# Swap by swap: a nanobody against a PqqD family protein

The surface this nanobody covers is mostly helical, with a short loop running between two helical stretches. It is rich in acidic side chains, and among them lie a few small greasy residues, a pair of serines and a lysine. It belongs to a PqqD family protein from Bacteroidales.

Target sequence: MKVKPGFKLLTVCGEHMVISEGVENINFDNIISMNESAAYLWQHAQSCPSFTIDDLVEWMVQEYDVESSVAAIDCKDIANQWESAGLIEPD

Starting nanobody: QVQLVESGGGLVQAGGSLRLSCAASRSDARLIFMGWYRQAPGKQRELVADILRRGTTKYADSVKGRFTIARDNAKNTAYLQMNSLKPEDTAVYYCNAVDSLEGFEGLWGQGTQVTVSS

In silico complex, binder last:
């Protein structure tokens, strides 16, 4: 998997959101909200040429005190949300 | 479809060693992590150790320095080396994993009895 080009993470008043770069006027209808752990994983994923679910789980368990079984489910759900929102593509 | 096959349990004297093995039935399974939980009679199941595909390990405080977990990704097999065994390590040990290629369902082995006599 890899992050599609042209997306930027913003954090405003503790809220995390991803917007399309190059939009001359920010259109709030094009904003994709993220919780804290998803935003953390997004920053890692966006800095890589490609990533897998293993990468997401590794990053999550290194930052958070969470069981590997819980991290596996959460990371799958996050990746599914990114795919459904059109933020990522297969290699 | 993927099954976990456990081996290596048994009866051992206190201070002894055992090595548990857990092998996936298919070498093409992609296991995000592999690890062991244990359950003593009348107690809740607890994590003993696990290891992520990339080698990051996690241990229960009660086994740190005595147990070592490793995995061979080519064989989809995990090993738990248990040294300096104590009677309180007596339990059924269950191998646990998640296969990322087949629905992210939790996989559990049949359980292996470990008995440590004083």
């Amino acid at each position: 998997m890899k992050v599609k080009p042209g997306f930027k993470l913003l954090t405003v008043c503790g809220e995390h959101m991803v917007i399309s770069e190059g939009v001359e006027n920010i259109n709030f209808d094009n904003i994709i909200s993220m919780n804290e752990s998803a935003a953390y994983l997004w920053q890692h994923a966006q800095s890589c040429p490609s990533f897998t679910i293993d990468d997401l789980v590794e990053w999550m368990v290194q930052e958070y005190d969470v069981e590997s079984s819980v991290a596996a489910i959460d990371c799958k759900d996050i990746a599914n949300q990114w795919e459904s929102a059109g933020l990522i593509e297969p290699d | 479809q993927v099954q976990l096959v456990e081996s290596g349990g048994g009866l051992v004297q206190a201070g002894g060693s055992l090595r548990l093995s857990c092998a996936a039935s298919r070498s093409d399974a992609r296991l995000i992590f592999m690890g062991w939980y244990r359950q003593a009679p009348g107690k809740q199941r607890e994590l003993v150790a696990d290891i992520l595909r990339r080698g990051t390990t996690k241990y229960a405080d009660s086994v740190k320095g005595r147990f070592t977990i490793a995995r061979d990704n080519a064989k989809n097999t995990a090993y738990l080396q248990m040294n300096s065994l104590k009677p309180e390590d007596t339990a059924v040990y269950y191998c646990n994993a998640v296969d990322s290629l087949e629905g992210f369902e939790g996989l559990w082995g049949q359980g292996t009895q470990v008995t440590v006599s004083s």

Every structure and binding effect here is computed, not measured. Residues are numbered sequentially along each chain, without an antibody numbering scheme.

In the starting model, the binder's CDR1 and CDR2 loops cover the target helix from Ile53 to Val61 and reach across to the stretch from Asp65 to Ser69. CDR3 meets the target's Ile53, Ala72 and Lys76. At each step, a script makes a swap in the running best, the most favorable design so far.

## Step 1: D50H

Introduced into this binder, D50H is a large setback for predicted binding. The binder's Asp50, in CDR2, hydrogen bonds to the target's Ser68. With histidine there, the model finds no reliable placement for the nanobody. A compact carboxylate is a good partner for a serine hydroxyl, and a bulkier ring probably cannot reproduce its geometry. Asp50 stays.

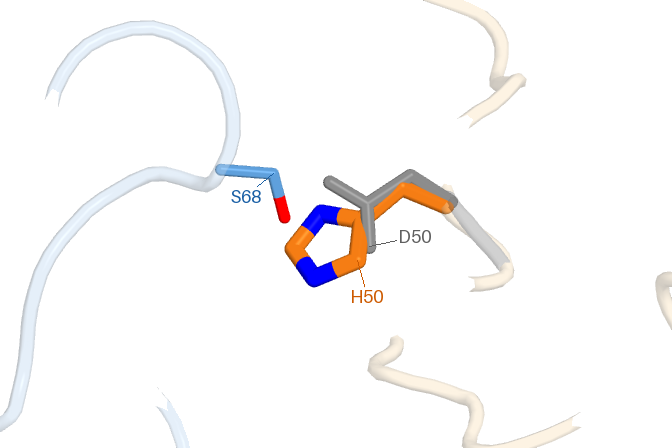
D50H laid onto the earlier pose beside target Ser68, with the old side chain in gray, the new one in orange and the target in blue. Dashes in these pictures mark polar contacts in a single prediction; the description keeps to bonds found in a majority of the models.

## Step 2: S100T

Swap in S100T and the nanobody is predicted to bind much like the running best. Neither serine nor threonine at this CDR3 position keeps a lasting contact with the target, so the extra methyl group appears to have little to do. Elsewhere, the binder's Arg53 stops resting against the target's Asp54, at no evident cost. The swap is not kept.

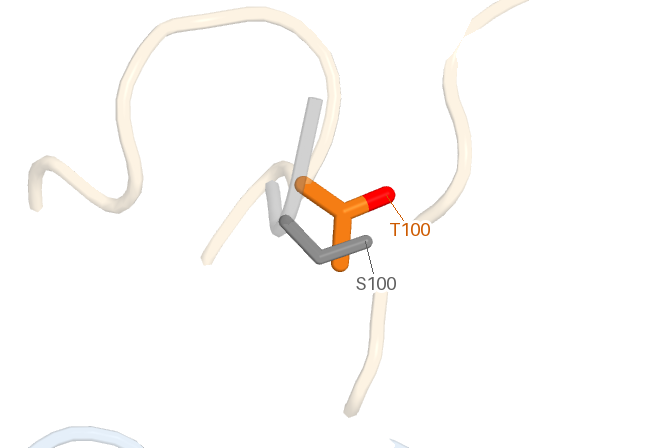
S100T, with no target residue near enough to be drawn.

## Step 3: F104W

Following F104W, this binder is expected to hold the target about as tightly as the running best. Phe104 in CDR3 lies against the target's Ile53, Ala72 and Lys76, and tryptophan covers the same residues. The binder's Leu47 also picks up a contact with the target's Glu67. The patch seems to accept either aromatic side chain, and the running best is unchanged.

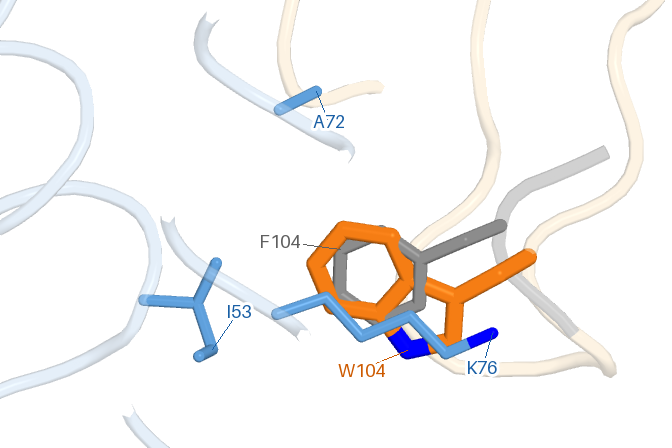
F104W with target Ile53, Ala72 and Lys76.

## Step 4: L52Y

In this binder, L52Y is a setback for modelled binding. Leu52 in CDR2 nestles against the target's Val57, Glu58 and Val61, neighbors on one face of a helix. The tyrosine variant has no dependable pose. Its long, flat ring may fit those valines less well than a branched aliphatic chain does, and the swap is dropped.

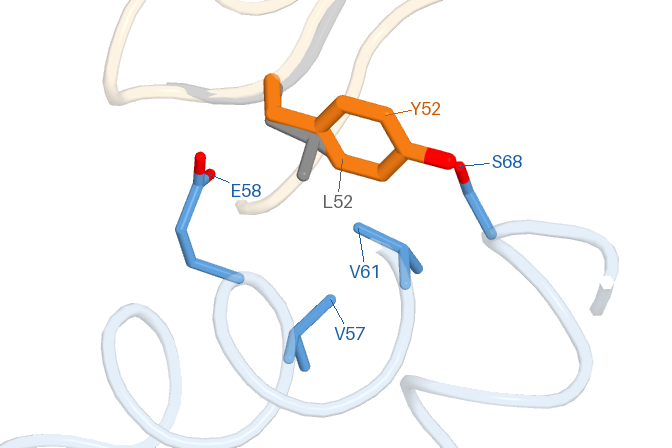
L52Y laid onto the earlier pose, with target Val57, Glu58, Val61 and Ser68.

## Step 5: K58R

Swap in K58R and the design ends up a much weaker binder in the prediction. Lys58 in CDR2 forms a salt bridge with the target's Asp65 and a hydrogen bond to the backbone of its Val66. Arginine keeps the positive charge, yet the docking becomes uncertain. This suggests that the target's loop cares about shape too, and suits lysine's small tip better than a broad guanidinium group. Lys58 stays.

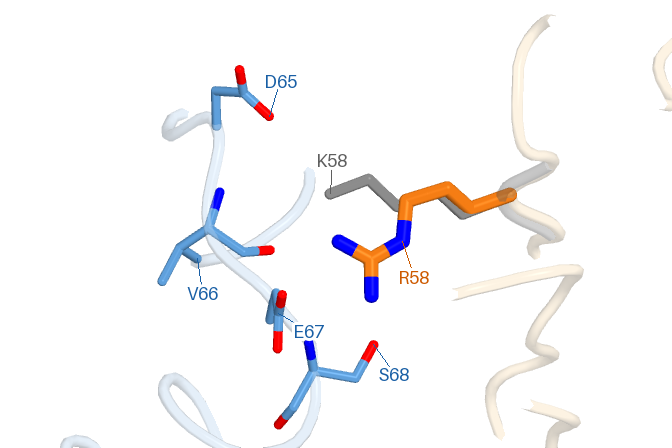
K58R overlaid on the earlier pose, with target Asp65, Val66, Glu67 and Ser68.

## Step 6: L52R

Following L52R, this binder is predicted to bind far less tightly. The contact between its Leu52 and the target's Val57, Glu58 and Val61 gives way to a complex the model cannot settle. Arginine could in principle pair with Glu58, but putting a charge against the valines probably costs more than that would return. The swap is discarded.

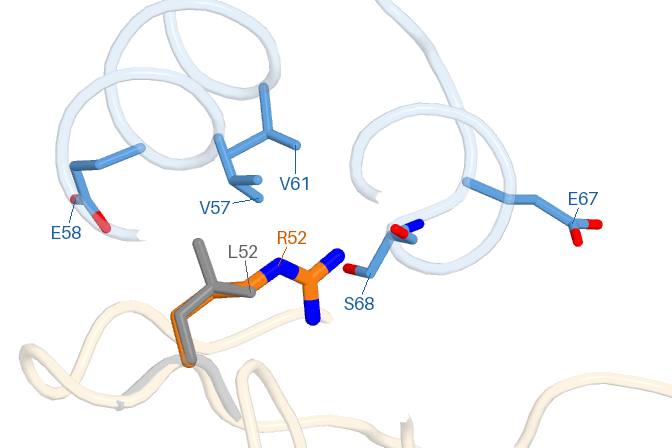
L52R overlaid on the earlier pose, with target Val57, Glu58, Val61, Glu67 and Ser68.

## Step 7: V98Y

Introduced into CDR3, V98Y is a loss for computed binding. The binder's Val98 only grazes the target's Ala72. A larger residue might seem a way to extend that contact, but the tyrosine variant has no trustworthy placement. There may simply be too little room for a ring, and Val98 remains.

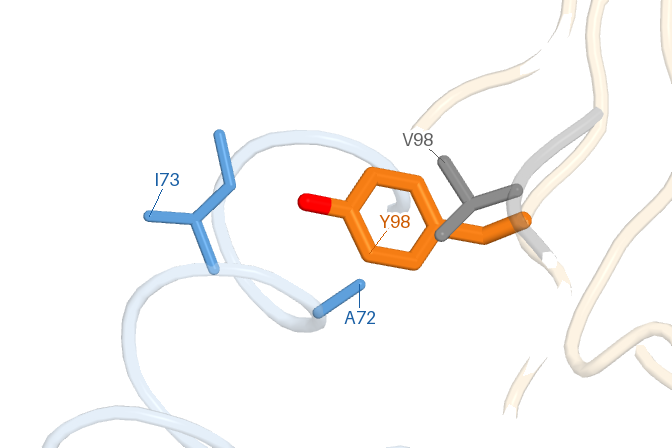
V98Y with target Ala72 and Ile73.

## Step 8: L52A

Put in L52A and the nanobody comes out a much weaker predicted binder. Alanine trims the binder's Leu52 back to a methyl group, and no clear binding arrangement emerges. It is nonpolar, but presumably too short to reach across the target's Val57, Glu58 and Val61 as leucine does. Leucine is retained.

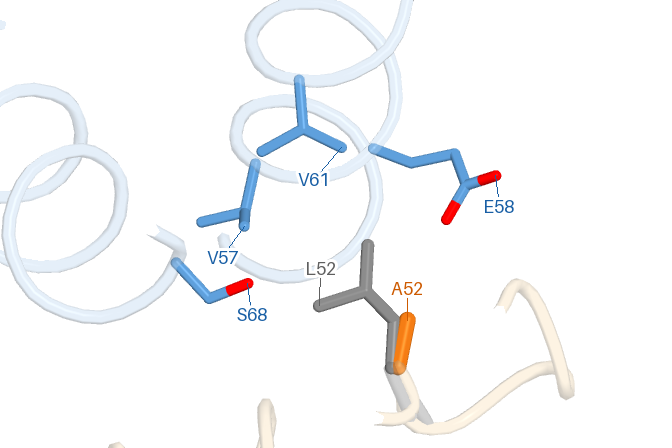
L52A placed on the earlier pose, with target Val57, Glu58, Val61 and Ser68.

## Step 9: R53E

After R53E, this binder is expected to bind about as tightly as the running best. Arg53 in CDR2 leans on the target's Asp54 without forming a salt bridge, and glutamate puts a like charge next to that aspartate.

Other contacts shift as well. The binder's Ile32 gains the target's Ile53 and Lys76, and its Phe33 gains the target's Ala72, while its Phe104 loses touch with Ile53. These shifts may offset the repulsion, or water may screen the charges. The swap is not carried forward.

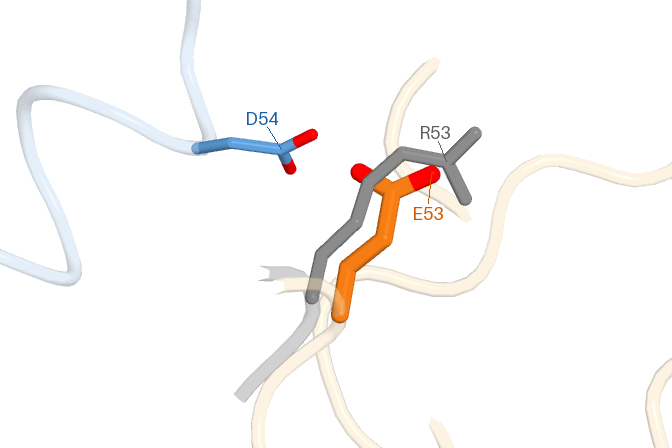
R53E with target Asp54.

## Step 10: L52K

Introduced here, L52K is a major setback for predicted binding. Where the binder's Leu52 sits against the target's Val57, Glu58 and Val61, lysine yields no well-defined interface. As with arginine, a nearby glutamate does not seem to compensate for trading a branched, greasy tip for a charged one. The running best stands.

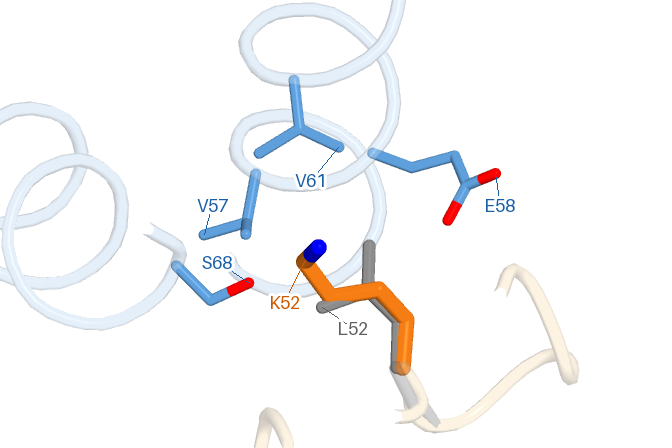
L52K laid onto the earlier pose, with target Val57, Glu58, Val61 and Ser68.

## Step 11: L52S

Swap in L52S and the model gives a weaker binder. Small, polar serine probably cannot replace the hydrophobic contact that the binder's Leu52 makes with the target's Val57 and Val61, and the variant's position on the target is unresolved. The loss is milder than with alanine, which the contacts do not explain. Leucine stays.

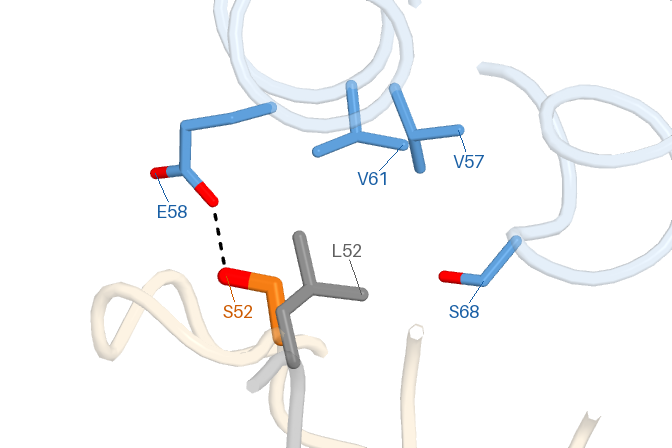
L52S with target Val57, Glu58, Val61 and Ser68.

## Step 12: I32F

Following I32F, this binder is predicted to grip the target far less tightly. Ile32 in CDR1 touches the target's Val57, and with phenylalanine the model no longer places the nanobody convincingly. Both side chains are hydrophobic, so the likelier problem is the size and shape of the ring. The swap is dropped.

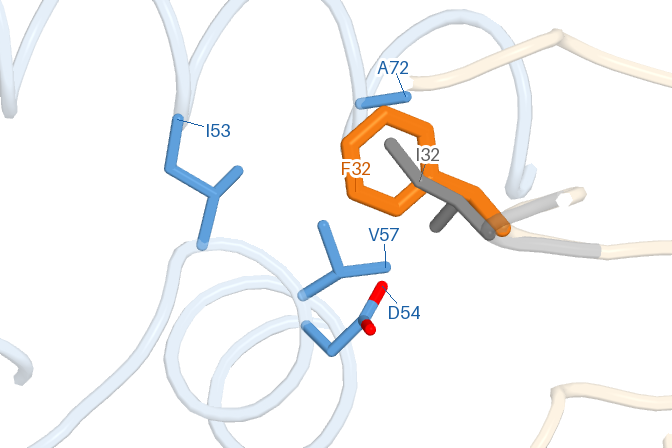
I32F with target Ile53, Asp54, Val57 and Ala72.

## Step 13: F33N

In this binder, F33N is a heavy blow to modelled binding. Phe33 in CDR1 lies across the target's Ser68 and Ser69. Asparagine could offer those serines hydrogen bonds, but no reliable complex appears. The ring's broad surface seems to matter even though its partners are polar, and Phe33 is kept.

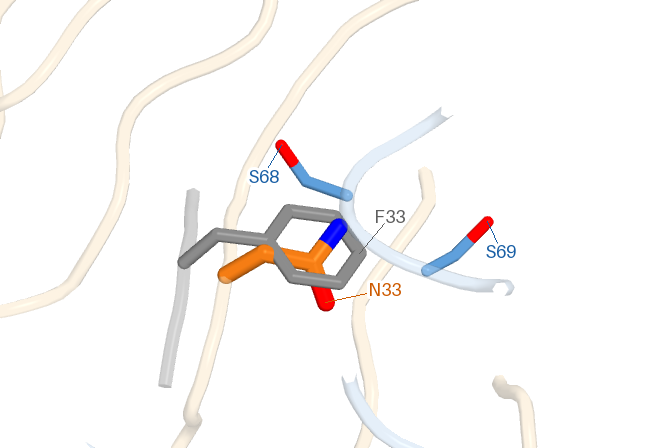
F33N with target Ser68 and Ser69.

## Step 14: L52E

Swap in L52E and the design ends up, by prediction, a far weaker binder. The model gives no secure pose from which to read new contacts. Glutamate in place of the binder's Leu52 would bring a charge to the target's Val57 and Val61 and sit close to the like charge of its Glu58, and both effects plausibly hurt. The starting design is still the running best.

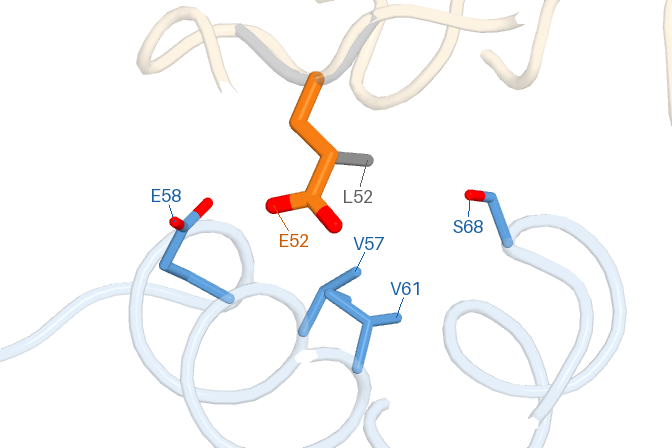
L52E placed on the earlier pose, with target Val57, Glu58, Val61 and Ser68.

## Step 15: T56D

Following T56D, this binder is expected to bind less tightly. Thr56 in CDR2 hydrogen bonds to the target's Glu58, whereas the aspartate variant cannot be placed with any certainty. A hydroxyl can donate a hydrogen bond to a carboxylate, but a second carboxylate would more likely repel it. Thr56 remains.

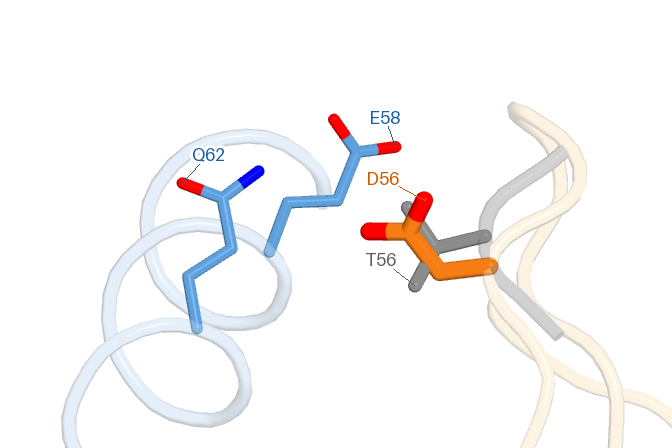
T56D with target Glu58 and Gln62.

## Step 16: R30Y

Introduced into this binder, R30Y is a large improvement for predicted binding. Arg30 in CDR1 forms a salt bridge with the target's Asp54. Tyrosine keeps the same partner, hydrogen bonding to it and also resting against it.

Further off, the binder's Phe33 gains contact with the target's Ala72. Its framework residue Tyr37 now presses against the target's Glu67 and hydrogen bonds to Ser69, while its Arg53 lets go of Asp54. A fairly rigid ring offering both surface and a hydrogen bond may seat the nanobody better than a flexible arginine does. The R30Y design becomes the running best.

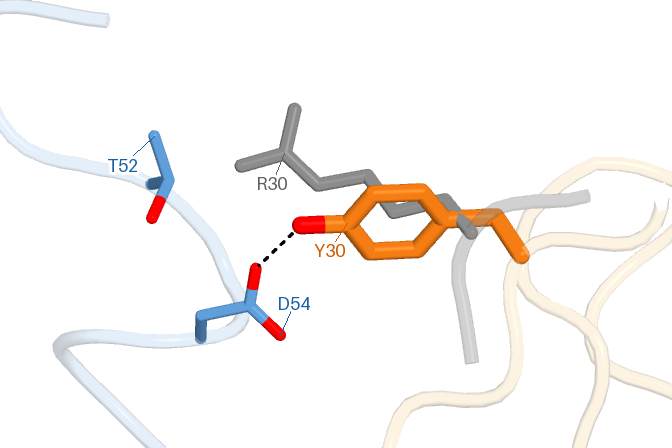
R30Y with target Thr52 and Asp54.

## Step 17: T56D alongside Tyr30

Swap T56D into the new running best and it ends up a weaker predicted binder. This time the contacts can be read: the hydrogen bond from the binder's Thr56 to the target's Glu58 is replaced by two negative charges close together. The binder's Arg54 gains a salt bridge to Glu58, apparently too little to make up the difference. That supports the repulsion suggested in step 15, and threonine stays.

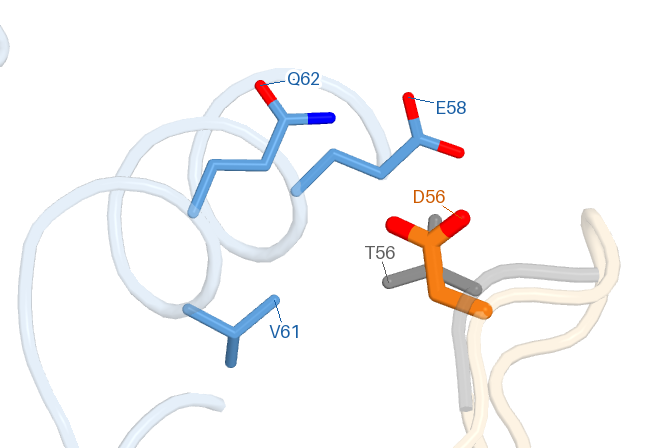
T56D with target Glu58, Val61 and Gln62.

## Step 18: F104W alongside Tyr30

Following F104W, this binder is predicted to bind the target more tightly. Trp104 in CDR3 rests against the target's Ile53, Ala72 and Lys76, just as phenylalanine does. The same swap is neutral in step 3, and the only sequence difference between the two settings is R30Y. Perhaps Tyr30 seats the nanobody so that the larger ring covers the patch more fully, though the contacts do not show why. The swap is kept.

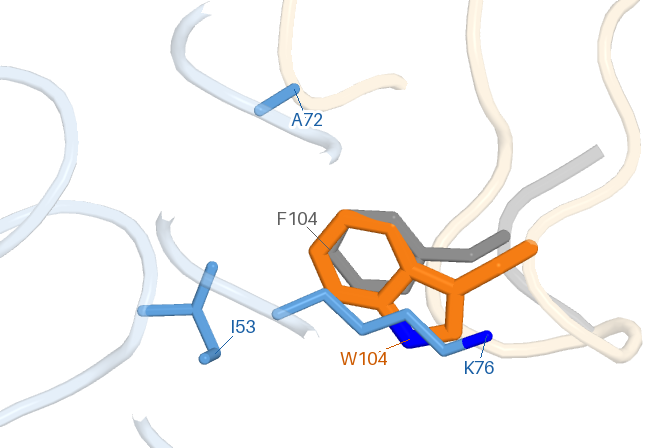
F104W in the Tyr30 design, with target Ile53, Ala72 and Lys76.

## The final design: R30Y and F104W

The best design overall carries R30Y and F104W. Its predicted binding is far better than that of the starting nanobody, and the modelled interface is moderately confident.

Final sequence: QVQLVESGGGLVQAGGSLRLSCAASRSDAYLIFMGWYRQAPGKQRELVADILRRGTTKYADSVKGRFTIARDNAKNTAYLQMNSLKPEDTAVYYCNAVDSLEGWEGLWGQGTQVTVSS

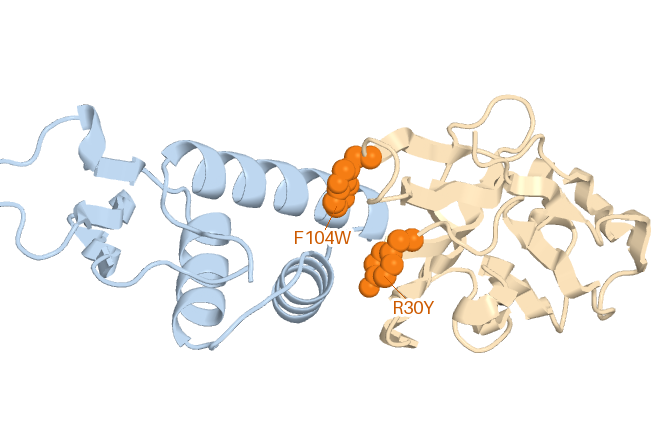
The whole final complex, with the target in pale blue, the binder in pale orange and the side chains changed by R30Y and F104W as orange spheres.

## What this target wants from a binder

The predictions favor closely fitted hydrophobic side chains on the target's Val57 and Val61. Leucine at binder position 52 beats tyrosine, arginine, alanine, lysine, serine and glutamate. Isoleucine is preferred to phenylalanine at position 32, although it is not among the final model's main contacts.

They also favor aromatic residues at particular binder positions: Tyr30 on the target's Asp54, Phe33 over Ser68, Ser69 and Ala72, and a large ring at 104 on Ile53, Ala72 and Lys76, with tryptophan ahead once Tyr30 is present. The binder's Tyr37 and Leu47 add framework contacts at the target's Glu67, though neither is varied here.

For the polar contacts, the favored binder residues are Asp50 for the target's Ser68, Thr56 for Glu58 and Lys58 for Asp65, while the untested Arg54 pairs with the target's Asp55. Charge alone is a poor guide to this acidic surface, since tyrosine beats arginine at binder position 30 and reversing the charge at 53 changes little.

The predictions argue against charged or undersized residues at binder position 52, an acid at 56, arginine at 58, asparagine in place of the ring at 33, and the bulky rings tried at 32, 50, 52 and 98. They also suggest retrying a neutral swap once another part of the interface has changed.